Target, the DNA-directed RNA polymerase subunit Rpo5 of Thermoplasma acidophilum: MAKFNVLDHNLVPEHHIVPEEEEKNILKELNIEKEFLPKISPNDPAIKALEAVHGKIKEGTIIKIVRKSPTMGHSVYYRVVASEVFK

Starting design, a 92-residue minibinder: GPSQADVIQELKDLAAEALKYARDNGKDKKIIDNAERKFDAFISELANADYVVETIDGVVILIYKSGKIIPLEDVYDEMDKFILENLFGVEQ

Backbone model:
């Protein structure tokens, strides 16, 4: 049975897993603590699509999003995989 | 920089592209019609809200009269989520 992988069909922007060794530099450049990054659910269809290629994605993983858009231009931004986190 | 009208048009274009893809791939008409209604409602709500679009240091944001500030990327990520949930669902 054929499955749709929405990341392969260009319906959503690029999503990339940030390797753990790069996280510190990214957070320092953004001047933000990981807990304050906007969140993306582990059940998000983009996360499920990434898991189909890369295997299970742990909570706390940083995802790099690259969007090209007429109104925003070329935009790079980050989200952290989290279902619920209380501080 | 972009205007409210430019943002609304991009959202309409995203919705139209997703609906076309779904139709071309044989998605059930009831699913497509329901998704279209939800996309129209989301876009209409944003089209009728009181905000301005500003670009500050290369970042495009919506500034509501209430003082609420929303990055435009959040608006488009919400639209992407609408598209994925209503047309393509999570598959196992």
């Amino acid at each position: 049975m054929a499955k749709f992988n929405v990341l392969d069909h260009n319906l959503v922007p690029e999503h990339h897993i940030v390797p753990e060794e790069e996280e510190k530099n990214i957070l320092k450049e953004l001047n933000i603590e990981k807990e304050f990054l906007p969140k993306i659910s582990p059940n998000d269809p983009a996360i499920k699509a990434l898991e189909a290629v890369h295997g299970k994605i742990k909570e706390g993983t940083i995802i790099k999003i690259v969007r090209k858009s007429p109104t925003m231009g070329h935009s790079v931004y980050y989200r952290v995989v989290a279902s619920e986190v209380f501080k | 920089g972009p205007s409210q009208a430019d943002v609304i048009q991009e959202l309409k274009d995203l919705a139209a592209e997703a609906l076309k893809y779904a139709r071309d791939n044989g998605k059930d008409k009831k699913i497509i019609d329901n998704a279209e209604r939800k996309f129209d409602a989301f876009i209409s709500e944003l089209a009728n809200a009181d905000y301005v679009v500003e670009t500050i240091d290369g970042v495009v944001i919506l500034i509501y009269k209430s003082g609420k500030i929303i990055p435009l990327e959040d608006v488009y990520d919400e639209m992407d989520k609408f598209i994925l949930e209503n047309l393509f669902g999570v598959e196992q």

The site on the target combines a largely nonpolar patch (Val6, Leu11, Val12, Pro45), a turn running from Ser69 to Met72, and a strand surface bearing Arg67, Tyr77 and Arg79. The binder meets it mainly with its first and third helices. All structures and outcomes here are computed, and none comes from a binding experiment. Each mutant is made from, and compared with, the best design so far, called the template.

What happens when the binder takes V59E, Y76F and D77H together? Val59, on the second strand, has no steady target contact. On the third helix, Tyr76 lies against target Arg67 and Met72 and hydrogen-bonds to Thr71, while Asp77 forms salt bridges with target Arg67 and Arg79 and a hydrogen bond to Tyr77.

Prediction: The calculation favors this mutant, which becomes the template. Phe76 keeps the packing without the hydrogen bond, and Glu59 grazes target Tyr77. His77 rests against target Ile40 and Arg79 and hydrogen-bonds to Asp44. Binder Leu14 and Ala18 also reach target Leu11. Added packing may outweigh the lost salt bridges, but no single mutation can be credited.

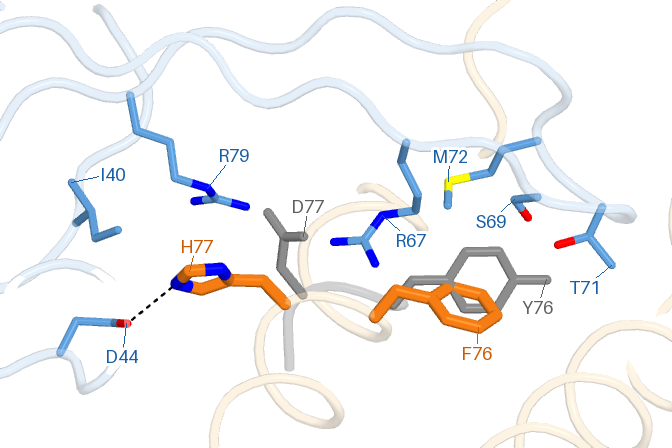
D77H and Y76F, with old side chains in gray, new ones in orange, and target residues, including Asp44, Arg67, Met72 and Arg79, in blue. Throughout, dashed lines are the polar contacts of just the one model drawn; only those that persist from model to model count as bonds in the text.

How does E91N fare? The binder's Glu91 sits in the tail, with no lasting hold on the target.

Prediction: It is slightly superior by the score and is carried forward. Asn91 hydrogen-bonds to the backbone of target Asn43 and leans on Pro45. A short, neutral amide may settle near target Asp44 more easily than an acid does.

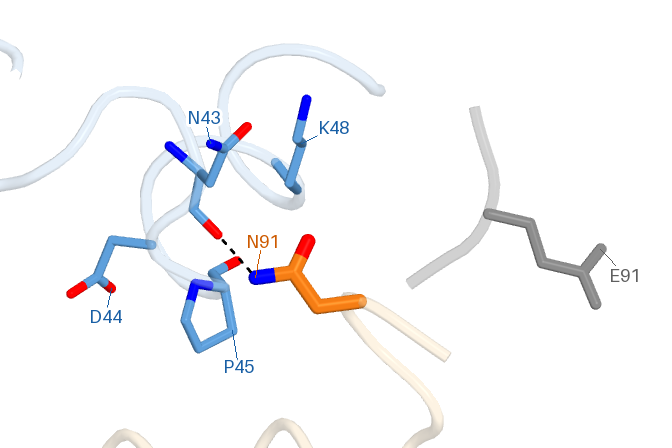
E91N near target Asn43, Asp44 and Pro45, with the old binder laid onto the new pose.

What follows from E10H, V90M and N91E? Glu10, on the binder's first helix, fits against the target's turn and hydrogen-bonds to Ser69 and Thr71, including the latter's backbone. Val90 and Asn91 both touch target Pro45, and Asn91 bonds to target Asn43.

Prediction: The mutant is strongly disfavored by the calculation, and the template stands. No reliable binding arrangement emerges. Since N91E only undoes a slight gain, suspicion falls on the other mutations, particularly the loss of a carboxylate that can accept several hydrogen bonds.

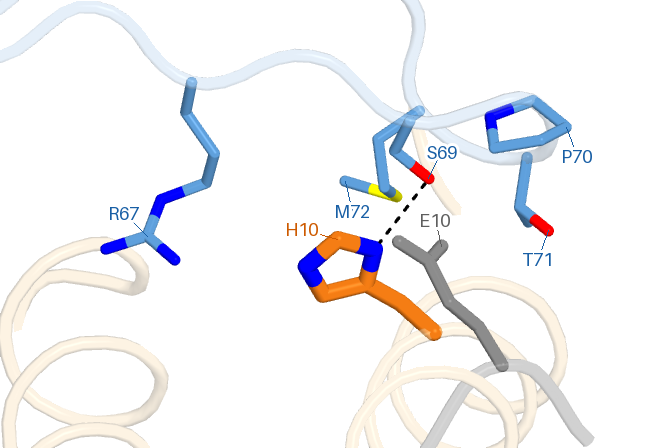
E10H beside target Ser69, Pro70 and Thr71.

How about H77I, V90Y and N91I? Binder His77 contacts target Ile40, Asp44 and Arg79, while the two tail residues lie on target Pro45, with Asn91 also bonded to target Asn43.

Prediction: By the score this combination is far inferior, and it is dropped. Its placement is too uncertain for contacts to be read. Isoleucine side chains cannot form hydrogen bonds and tyrosine may crowd the tail, so any of the three could contribute.

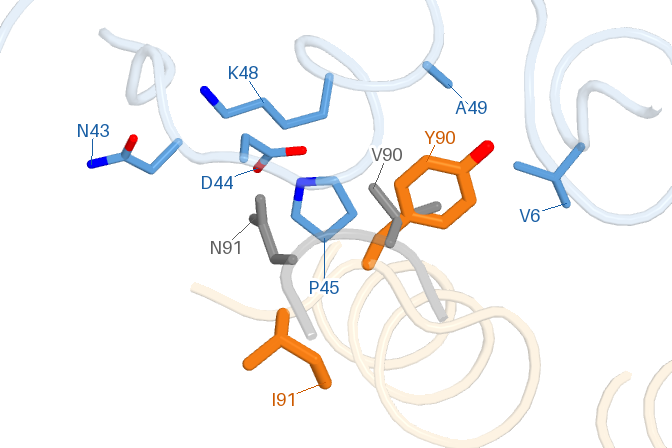
V90Y and N91I near target Asn43, Pro45 and Lys48.

What do E59M, H77N and N91F do? In the template, Glu59 brushes target Tyr77, His77 meets target Ile40, Asp44 and Arg79, and Asn91 meets target Asn43 and Pro45.

Prediction: The calculation heavily disfavors them, and none is kept. The complex cannot be modelled with confidence. As in the previous mutant, binder His77 and Asn91 are replaced together, which suggests that their polar contacts matter without separating their roles.

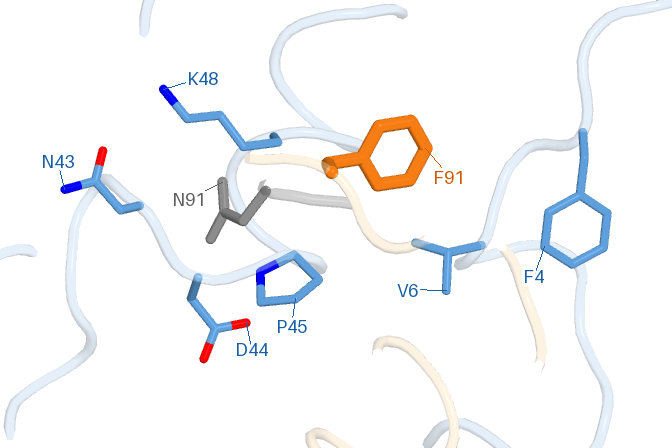
N91F with target Asn43, Asp44, Pro45 and Lys48.

Does E73Y alone help or hurt? Glu73, on the binder's third helix, forms a salt bridge with target Arg67 and lies against Tyr77.

Prediction: Tyrosine is far inferior by the score, so Glu73 stays. There is no dependable pose to inspect, but here the effect belongs to one mutation. Losing the negative charge beside an arginine is a likely cause, and the ring's bulk may add to it.

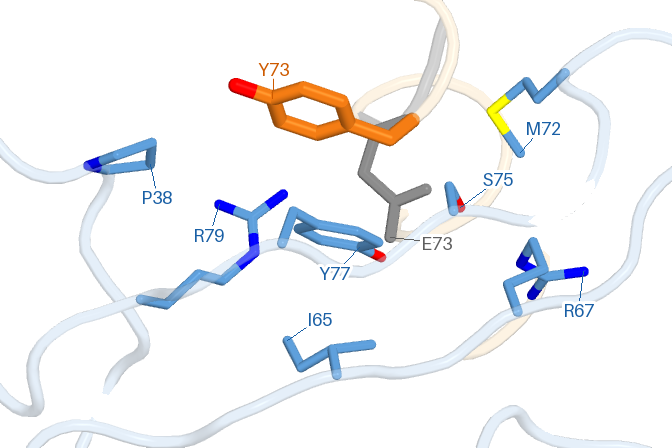
E73Y among target Arg67, Met72, Tyr77 and Arg79.

Where do D6H, E17M and F76W lead? On the binder's first helix, Asp6 grazes target Thr71 and Glu17 rests on target Leu11. Phe76 sits against target Arg67 and Met72.

Prediction: This set is strongly disfavored by the calculation and is set aside. His6 and Met17 retain the earlier contacts. Trp76 still meets target Arg67, but both it and binder Val60 lose target Met72. The larger ring may disturb the packing around that methionine, although it is not tested alone.

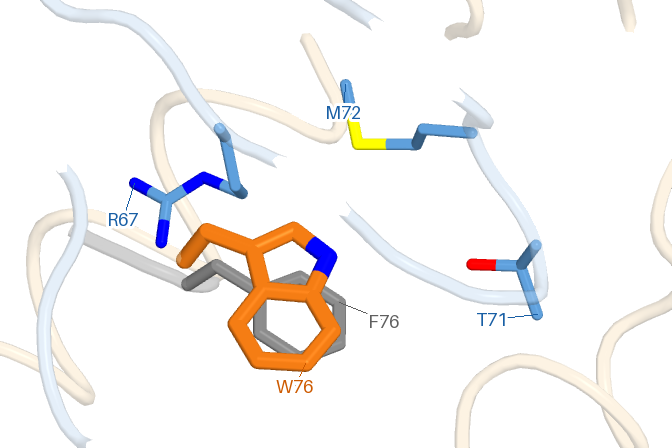
F76W beside target Arg67, Thr71 and Met72.

What is the effect of E10F with E59F? Binder Glu10 hydrogen-bonds to target Ser69 and Thr71, whereas Glu59 only skims target Tyr77.

Prediction: The pair is far inferior by the score, leaving the template unchanged. The binder finds no convincing position on the target. Both mutants that replace Glu10 fare badly, which points to its hydrogen bonds, though each carries other mutations.

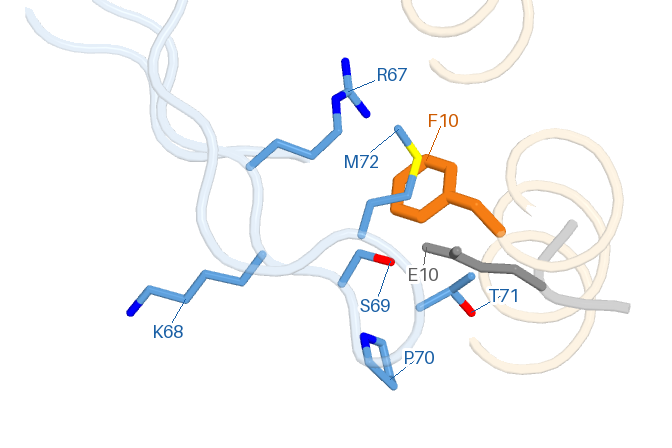
E10F at target Ser69, Pro70, Thr71 and Met72.

How do I83S and V90Q compare with the template? Ile83, on the binder's third helix, lightly touches target Leu11 and Val12, and Val90 lies on target Pro45.

Prediction: They are disfavored by the calculation by a wide margin and are discarded. Neither new residue holds a steady contact, and binder Leu14 and Ala18 lose target Leu11. Polar side chains probably cover this nonpolar patch less well, and a new hydrogen bond from binder Glu59 to target Tyr77 does not make up the difference.

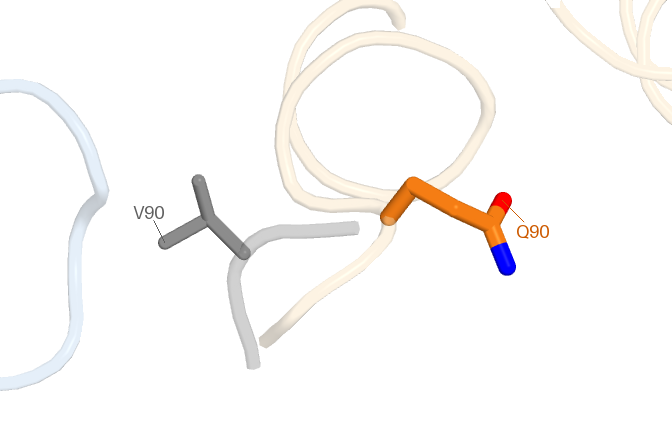
V90Q, with the old binder laid onto the new pose and no target residue close enough to draw.

What comes of E17D and L72W? Binder Glu17 contacts target Leu11, and Leu72, on the third helix, contacts target Met72.

Prediction: The mutant is inferior by the score and is not retained. Trp72 reaches target Arg67, Ser69 and Met72 and hydrogen-bonds to Thr71. However, the shorter Asp17 hardly reaches target Leu11, and binder Ala18 and Tyr21 lose it, with Tyr21 shifting toward target Lys3 and Phe4. Losses at the nonpolar patch may outweigh gains at the turn.

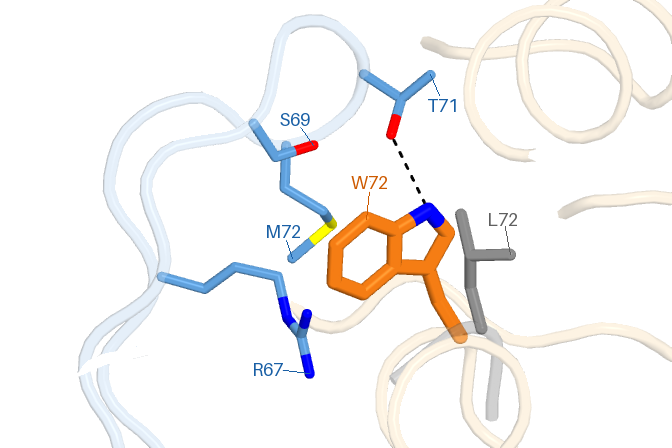
L72W with target Arg67, Ser69, Thr71 and Met72.

What about I8V, K12I and A15Q? All three positions are on the binder's first helix, and none steadily touches the target.

Prediction: The mutant is about level by the score, so the template remains. The new side chains also stay off the interface, which may explain why little changes despite some shifted contacts elsewhere.

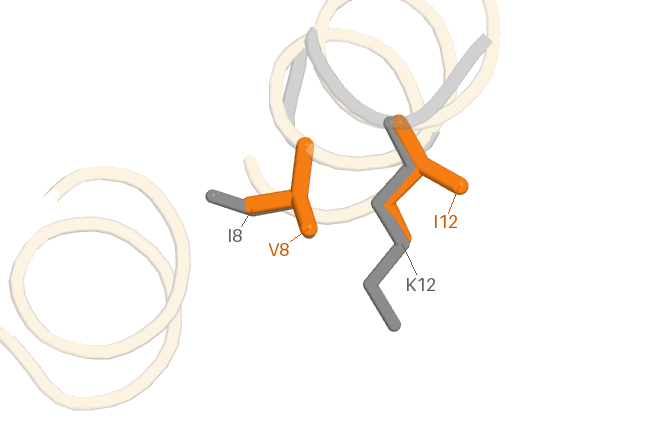
I8V and K12I, with no target residue near enough to draw.

How does the design respond to I31T, Y51F and F76M? Binder Ile31, on the second helix, and Tyr51, on the first strand, lack steady target contacts. Phe76 presses on target Arg67 and Met72.

Prediction: The calculation neither favors nor disfavors this mutant appreciably, and it is not adopted. Thr31 and Phe51 remain out of contact, while Met76 keeps both of the phenylalanine's partners. A flexible nonpolar chain apparently can stand in for the ring.

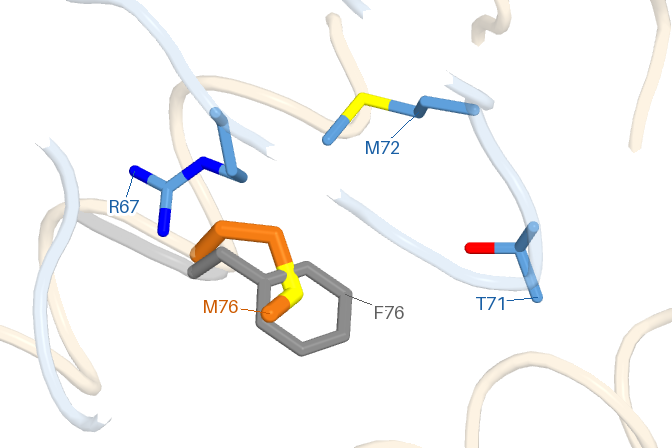
F76M beside target Arg67, Thr71 and Met72.

What results from L11F and F82I? The binder's own Leu11, on the first helix, and Phe82, on the third, make no sustained contact with the target.

Prediction: Superior by the score, this mutant becomes the template. Neither new residue engages the target, and binder Leu14 loses its contact with target Leu11. The contacts do not explain the gain; altered packing within the binder is one possibility.

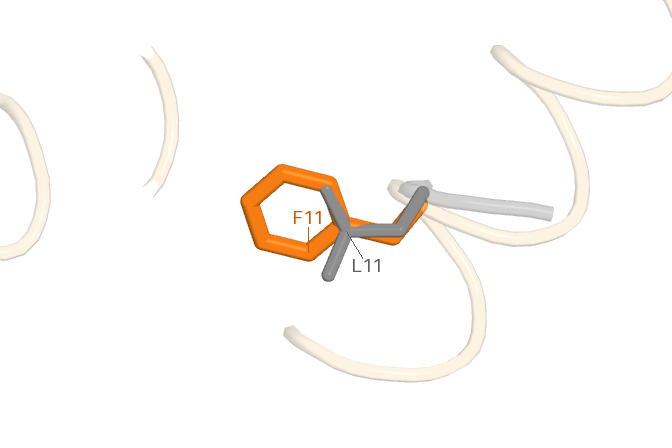
L11F in the binder, with no target residue within drawing range.

What happens with Q4K, I61V and L87V? These binder positions lie on the first helix, second strand and third helix, respectively, all without steady target contact.

Prediction: The set is favored by the calculation and is kept. The new residues likewise have no lasting target partner, though binder Val7 now rests on target Thr71. A small adjustment of the fold could be responsible, but the cause is unclear.

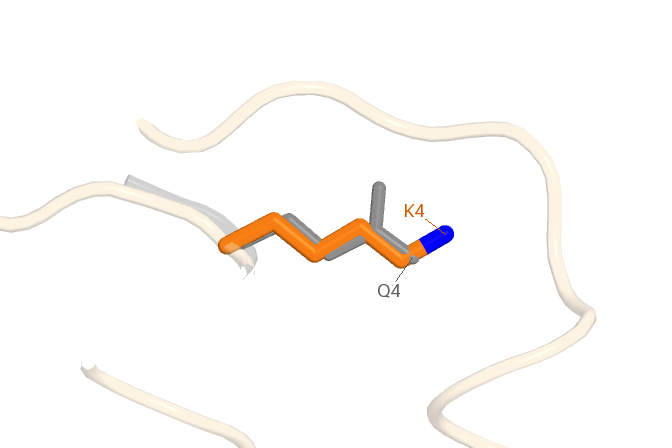
Q4K, with no target residue close enough to show.

This last mutant is the best design overall, far superior to the start by the score, and its interface is predicted with confidence. It carries Q4K, L11F, V59E, I61V, Y76F, D77H, F82I, L87V and E91N.

Its sequence: GPSKADVIQEFKDLAAEALKYARDNGKDKKIIDNAERKFDAFISELANADYVVETIDGEVVLIYKSGKIIPLEDVFHEMDKIILENVFGVNQ

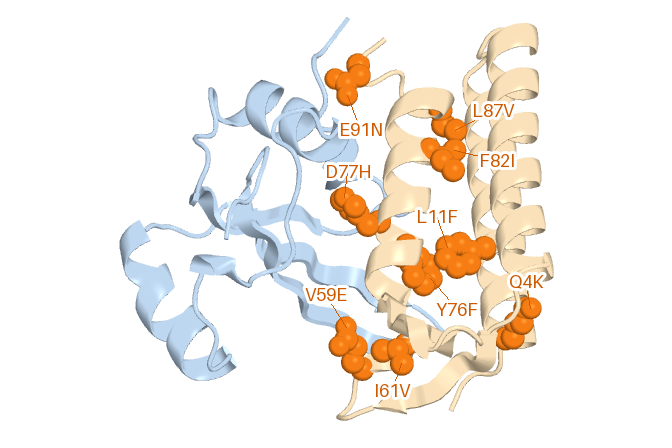
The whole final complex, with the target in pale blue, the binder in pale orange and side chains that differ from the start as orange spheres.

For this target, the predictions favor a binder with Glu10 hydrogen-bonding to target Ser69 and Thr71, and with acids facing the arginines: binder Glu73 and Asp80 at target Arg67, and binder Asp74 at target Arg79. Of these, only Glu73 is tested in isolation. Binder position 76 suits a moderately sized nonpolar side chain, phenylalanine or methionine, which joins Val60 and Leu72 around target Met72. Binder His77 belongs to the favored combination, and Asn91 adds a slight advantage.

The predictions also favor keeping the target's Leu11, Val12 and Pro45 covered, here by binder Leu14, Glu17, Ala18, Tyr21, Ile83, Leu84, Phe88 and Val90. They argue against tyrosine at binder position 73 and, less directly because the mutations come in groups, against rings at 10, tryptophan at 72 or 76, polar residues at 83 and 90, and replacing His77 and Asn91 together. Positions away from the interface can also improve predicted binding, even when the contacts offer little explanation.